Mutating a minibinder against the YjbR protein

A tryptophan on a loop was the most distinctive residue of the site we are going to look at, a patch of the YjbR protein from Thermomonosporaceae that also offered alanines, glutamates, arginines and a tyrosine. The binder was a helical miniprotein of 91 residues.

Here is the target sequence: MSDEKAALARTRIAYLESLGDELRNRGFAVRLTIPQGGPPSLHVVNPHASALAENILAESATGADGTWWFWWSWAERIAPADDLGEAADRVTRVLAATGEYSS

And here is the starting binder: SGEEIVEEFARELEKALNDFKEEVERGGVTEKLVLKYAHKFKQLMKKYARKLMEAVKDERAAEEYIREAGDYLEKYIDKLFEVAKEAARRQ

The predicted pose of the binder on its target:
């Protein structure tokens, strides 16, 4: 594995772990998965509705500065990877982690 | 076209939201019912993102249409929560 490829892999995992920690603090169940033949992804489950689960990716934009983003599995950008607050807010909104609407 | 696909997605979301409102009117709101429709909205997004990727050859244009569709998804999830909260107050 080239040094550049290894560094990208480490950075991707670090971003996914950081988002995972933030989402876990917000009450989601999270698991980092590394499927064969595919990039690492963060599996996020709403514990109050297990059918509300999604995989989140972290990818770099091409170019010298290598801007990283979190992505939905359907190819939509979520937020810049260094803005964990925005990323977690958007994930929470889509996965409906709160019970606010049911009480 | 990409625009037509996004418009169709928005119409499907509106239809699903109206179905939710009708179910709430008939039987009140529950967490299970809200989550059922939130899941349905996500399934629609996955379907239409795939349609956009297949129909729009320019990768950058496809990404922009998917972003626009995603804006509709978030808007309709907000609407779903607003309807649910209002209904819960009346119960």

All the structures and binding outcomes that follow were predicted by computer, not measured. Each mutant was built on, and compared with, the best design up to that point, which I will call the working design.

1. Mutant E64Q+I66V was predicted to roughly preserve affinity. On the binder's third helix, it neutralized a glutamate and trimmed an isoleucine by one carbon. Neither it nor the starting binder could be placed reliably on the target, so there were no contacts to compare, and the start remained the working design.

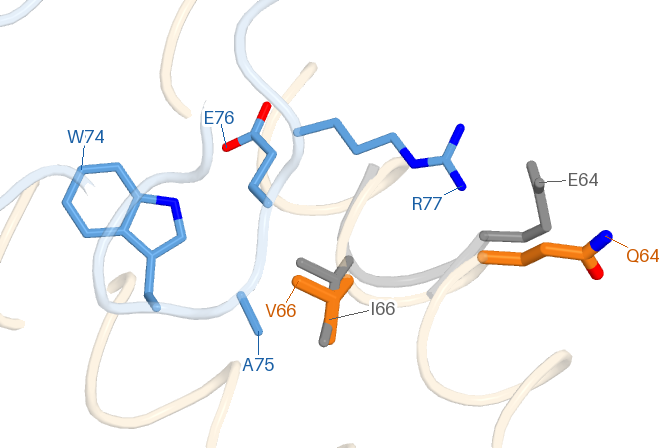
Binder mutations E64Q+I66V are shown with the old side chains in gray, the new ones in orange, and target residues W74, A75, E76 and R77 in blue. The close-ups each come from a single predicted structure, whose polar contacts are dashed; the text goes by what most predictions agree on, which may be fewer bonds.

2. Following G70F+F81D, the modelled complex was less stable. The third helix gained an aromatic ring where it had no side chain, and traded another ring for a negative charge. With the binding geometry uncertain, the loss could not be assigned to either mutation.

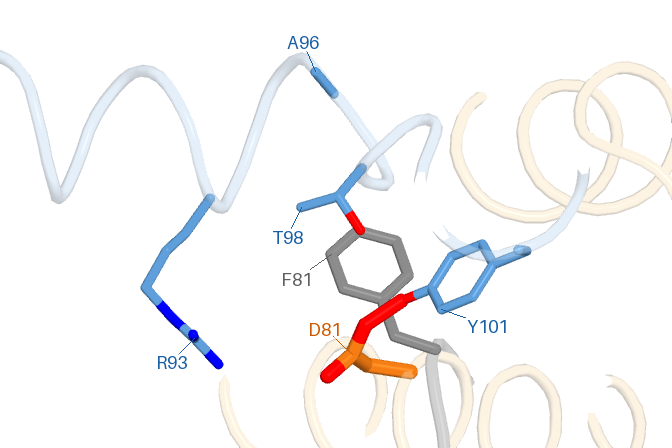
Binder mutation F81D is shown with target residues R93, A96, T98 and Y101.

3. E31W left the binder's predicted hold on the target about as it was. Replacing an acid on the second helix with a large aromatic side chain produced no well-defined interface, and the mutation was not kept.

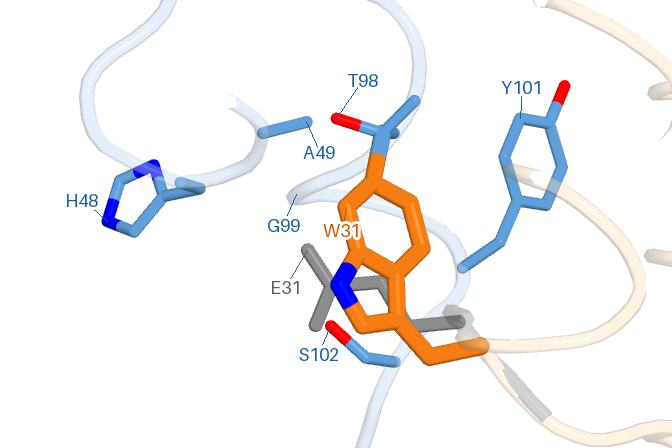
Binder mutation E31W is shown with target residues H48, A49, T98 and Y101.

4. Predicted affinity for the E31F+R67Y mutant went down. Charged residues on the second and third helices both became aromatic. Such rings generally need a matching surface to lie against, and no trustworthy structure showed whether these had found one.

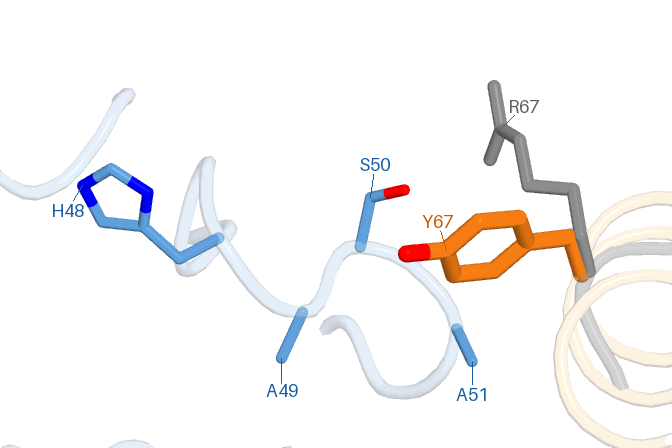
Binder mutation R67Y is shown with target residues H48, A49, S50 and A51, the old binder overlaid on the new pose.

5. With G70S, binding was expected to decrease relative to the working design. Serine added only a small polar side chain to the third helix. Perhaps the position had little room to spare, although there were no dependable contacts to confirm that.

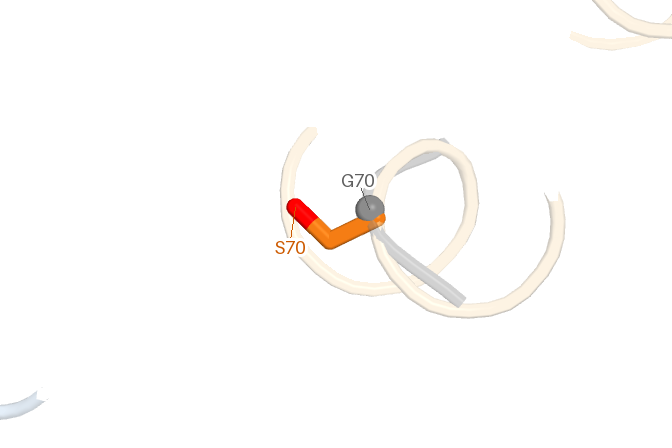
Binder mutation G70S is shown with the old binder overlaid on the new pose and no target residue near enough to draw.

6. Next came G70F by itself, and computed affinity fell below that of the working design. The phenylalanine was therefore unfavorable even without F81D. Since a small polar residue and a large nonpolar one had both lost to glycine, the trouble may have been having a side chain there at all.

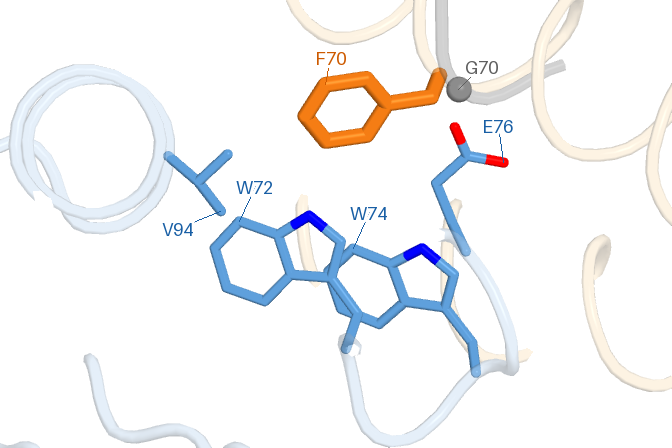
Binder mutation G70F is shown with target residues W72, W74, E76 and V94.

7. Mutant M45W was predicted to lower affinity. A flexible methionine on the second helix became a broad, rigid ring, which may have been harder to accommodate. The binder's placement was too uncertain to say more.

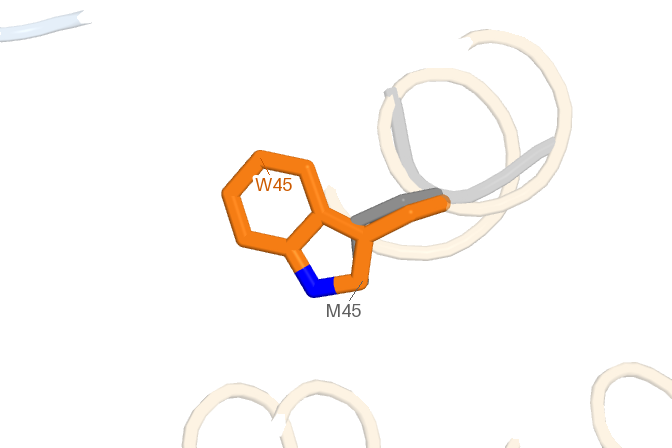
Binder mutation M45W is shown with the old binder superimposed on the new pose and no target residue within drawing range.

8. Following I77V, the modelled complex was about equally stable. This third-helix residue stayed branched and hydrophobic while losing a carbon. The binding geometry remained unresolved, and the working design kept its isoleucine.

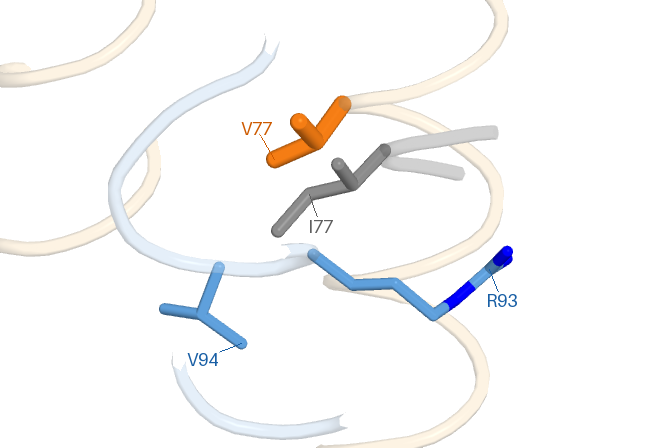
Binder mutation I77V is shown with target residues R93 and V94.

9. E63I loosened the binder's predicted hold on the target. It put a hydrocarbon in place of a carboxylate on the third helix. The charge may have been useful, but no partner for it could be identified with confidence.

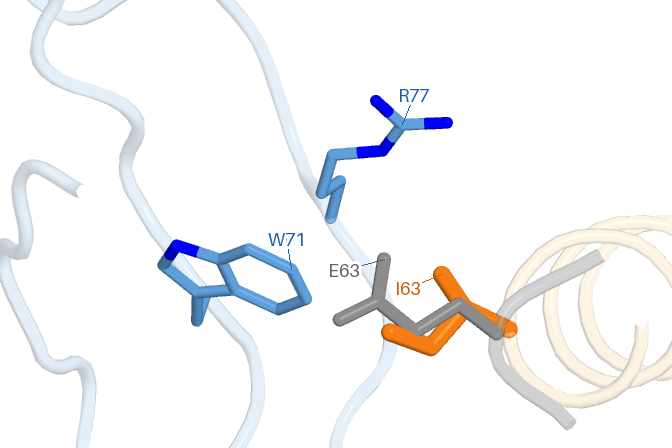
Binder mutation E63I is shown with target residues W71 and R77.

10. Predicted affinity for the E31V mutant dropped, again without reliable contacts to explain why. Tryptophan had made little difference at this second-helix position, so simply making it hydrophobic did not appear to help.

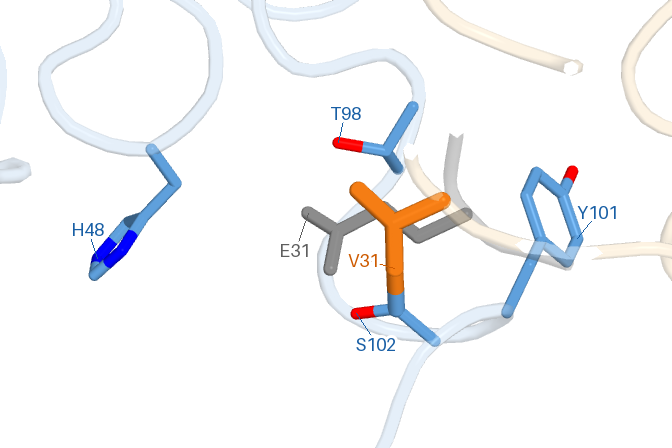
Binder mutation E31V is shown with target residues H48, T98, Y101 and S102.

11. With L35F+G70N, binding was expected to weaken. A second-helix leucine became aromatic, and the third-helix glycine acquired an amide side chain. The result fitted the earlier losses at binder position 70, though the share due to L35F was unknown. The starting binder, still without a settled placement, remained the working design.

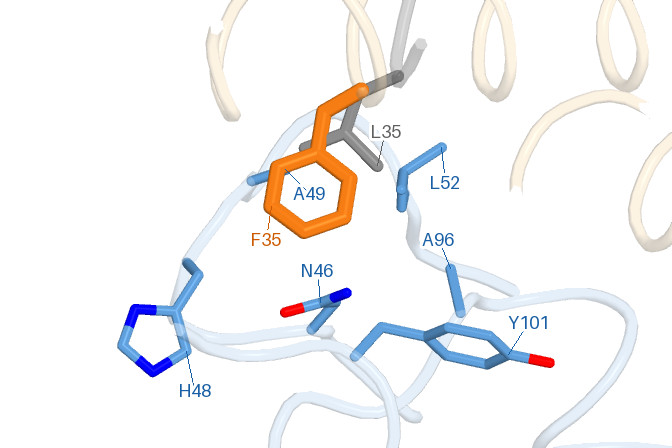
Binder mutation L35F is shown with target residues H48, A49, L52 and Y101.

12. Then came E31P+L35E, and computed affinity rose far above that of the working design. The binder now took up a well-defined position. On its second helix, E35 rested against target A49 and A51 and hydrogen-bonded to the backbone of target S50 and A51, while binder P31 only grazed target T98 and Y101. A loop can leave backbone NH groups free, and a carboxylate can accept hydrogen bonds from them where leucine cannot, so E35 plausibly acted as an anchor. Proline may have helped by stiffening the beginning of the helix. The mutations arrived together, so neither could take sole credit, and both entered the working design.

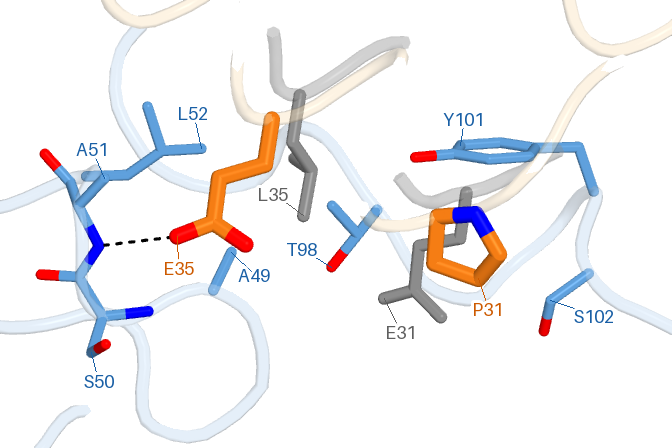
Binder mutations E31P+L35E are shown with target residues A49, S50, A51, T98 and Y101.

13. Mutant F81N was predicted to enhance affinity. On the third helix, the asparagine lay against target A97, as the phenylalanine had. Elsewhere, binder L73 came into contact with target V94, while binder V34 and A88 lost their packing against target Y101. A smaller, polar residue may have let the helix settle differently beside that loop, though the contacts offered no clear explanation. N81 was carried forward.

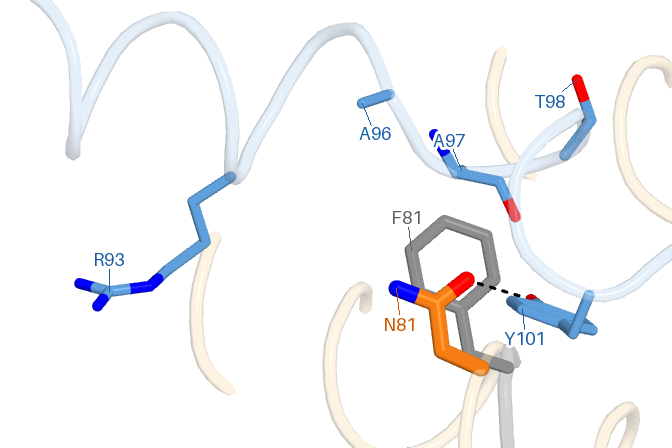
Binder mutation F81N is shown with target residues R93, A96, A97, T98 and Y101.

14. Following A49I on the binder, the modelled complex was far less stable. Both alanine and isoleucine met target W74 from the second helix, and the losses appeared elsewhere. Binder H39 gave up its hydrogen bond to the backbone of target A51, and binder M53 and I66 both came away from target A75. The likely reading was that the bulkier side chain wedged against the tryptophan and held the neighboring surfaces apart. The working design kept its alanine.

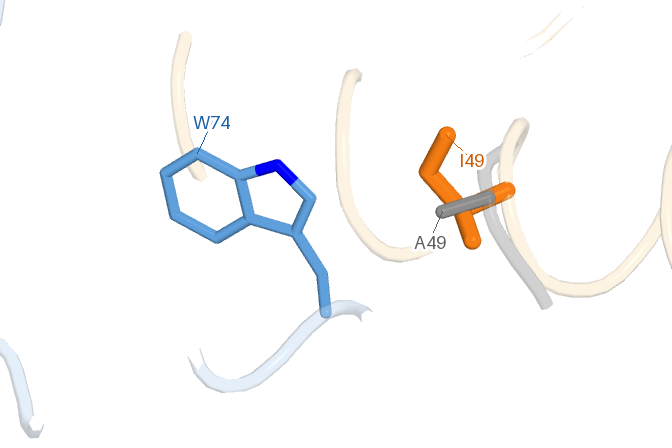
Binder mutation A49I is shown with target residue W74.

15. E74L left the binder's predicted hold essentially unchanged. The glutamate, on the third helix, had formed salt bridges with target R90 and R93; leucine gave those up but still leaned on R93. Meanwhile, binder D78 paired with target R93, binder A88 returned to target Y101, and binder L73 left target V94. The neighboring acid may have compensated for the missing charge. The working design retained E74.

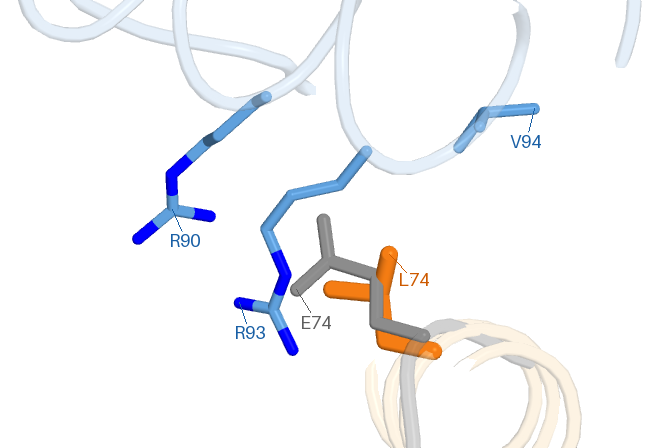
Binder mutation E74L is shown with target residues R90, R93 and V94.

16. Predicted affinity for the E35D mutant fell sharply. Aspartate carried the same charge on a side chain one carbon shorter. It still touched target A49, but lost the packing against A51 and the hydrogen bonds to the backbone of S50 and A51. Binder H39 also parted from target A51, as did binder L73 from target V94, and a salt bridge from binder D78 to target R93 did not make up the difference. This mutant isolated position 35 and suggested that the carboxylate needed glutamate's reach to engage the loop. E35 stayed.

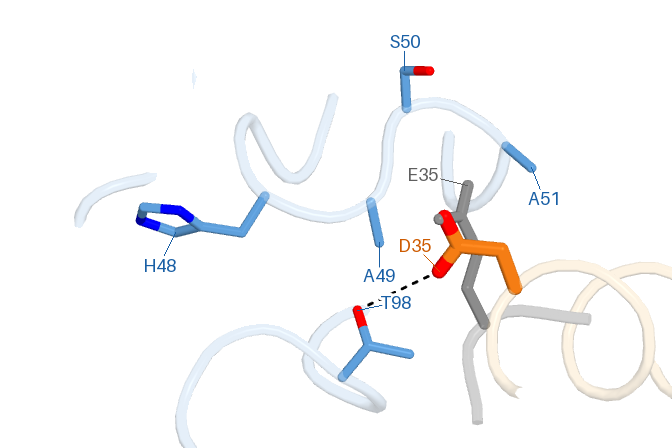
Binder mutation E35D is shown with target residues H48, A49, S50 and A51.

17. With K42V on the binder, computed affinity increased relative to the working design. The second-helix lysine had made a salt bridge with target E54, hydrogen-bonded to the backbone of target A53 and lain against target W74. Valine surrendered the polar interactions and packed against E54 and W74, while binder D78 gained a salt bridge with target R93. Lysine is costly to immobilize and strip of water, so a compact hydrophobic residue may have been the better neighbor for the tryptophan. V42 joined the working design.

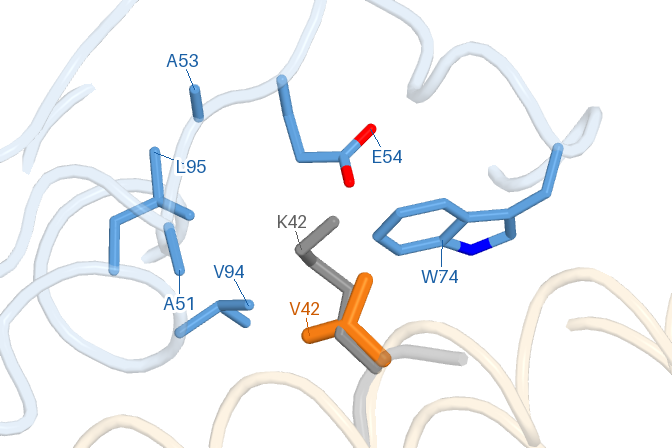
Binder mutation K42V is shown with target residues A53, E54, W74 and V94.

18. The binder then received M53L+G70F, and computed affinity dropped far below that of the working design. On the second helix, L53 only brushed target A75, where methionine had packed. On the third, glycine had scarcely reached target E76, whereas F70 pressed against target W72, W74, E76 and V94. Binder R67 also gained contact with target E76, but binder E63 lost its packing against target W71 and its salt bridge with target R77. The ring may have made its contacts by displacing the helix, consistent with the earlier loss for G70F alone, although M53L could have contributed. Neither mutation was kept.

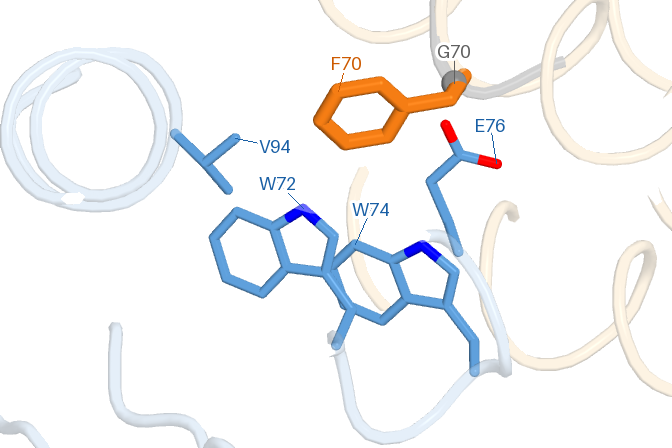
Binder mutation G70F is shown among target residues W72, W74, E76 and V94.

The best design of the series was therefore mutant 17, which carried E31P+L35E+K42V+F81N. It was predicted to bind far better than the start, through a confidently modelled interface.

Here is its sequence: SGEEIVEEFARELEKALNDFKEEVERGGVTPKLVEKYAHKFVQLMKKYARKLMEAVKDERAAEEYIREAGDYLEKYIDKLNEVAKEAARRQ

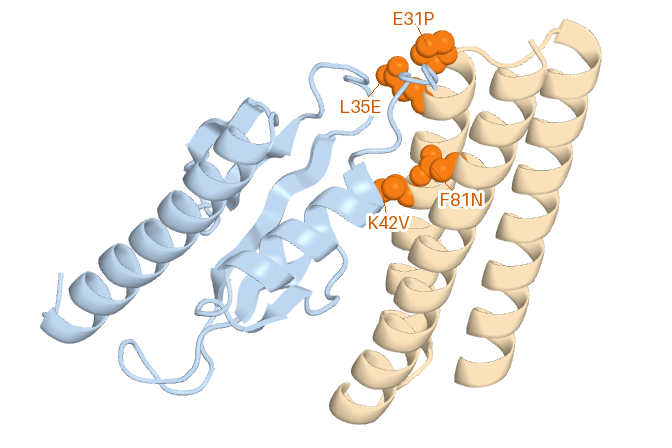
The whole final complex is shown with the target in pale blue, the binder in pale orange, and the side chains that differ from the start as orange spheres.

So what did this target want from a binder? At the target loop from A49 to L52, the predictions favored a glutamate at binder position 35, long enough to hydrogen-bond to the backbone. Beside it, binder A38 and H39 rested on target L52 and A51, respectively. Binder P31 met target Y101 in the final model, as did A84 and A88, although the proline was never tested alone.

Around target W74, the predictions favored close packing without extra bulk. Binder V42, M45, K46, A49 and L73 surrounded the ring, with valine preferred to lysine at 42 and alanine strongly preferred to isoleucine at 49. Binder M53 and I66 covered target A75, and binder I77 covered target V94. Against target A97, asparagine was preferred to phenylalanine at binder position 81.

Complementary charges completed the modelled interface: binder K46 with target E54, binder E63 with target R77, binder E74 with target R90 and R93, and binder D78 with target R93. The predictions favored keeping the acid at 63, but tolerated leucine at 74.

The changes to avoid, by these predictions, were shortening binder E35, enlarging binder M45 or A49, and replacing binder G70, since every mutant with a side chain there lost ground. On this surface, reach and fit appeared to matter more than simply adding contacts.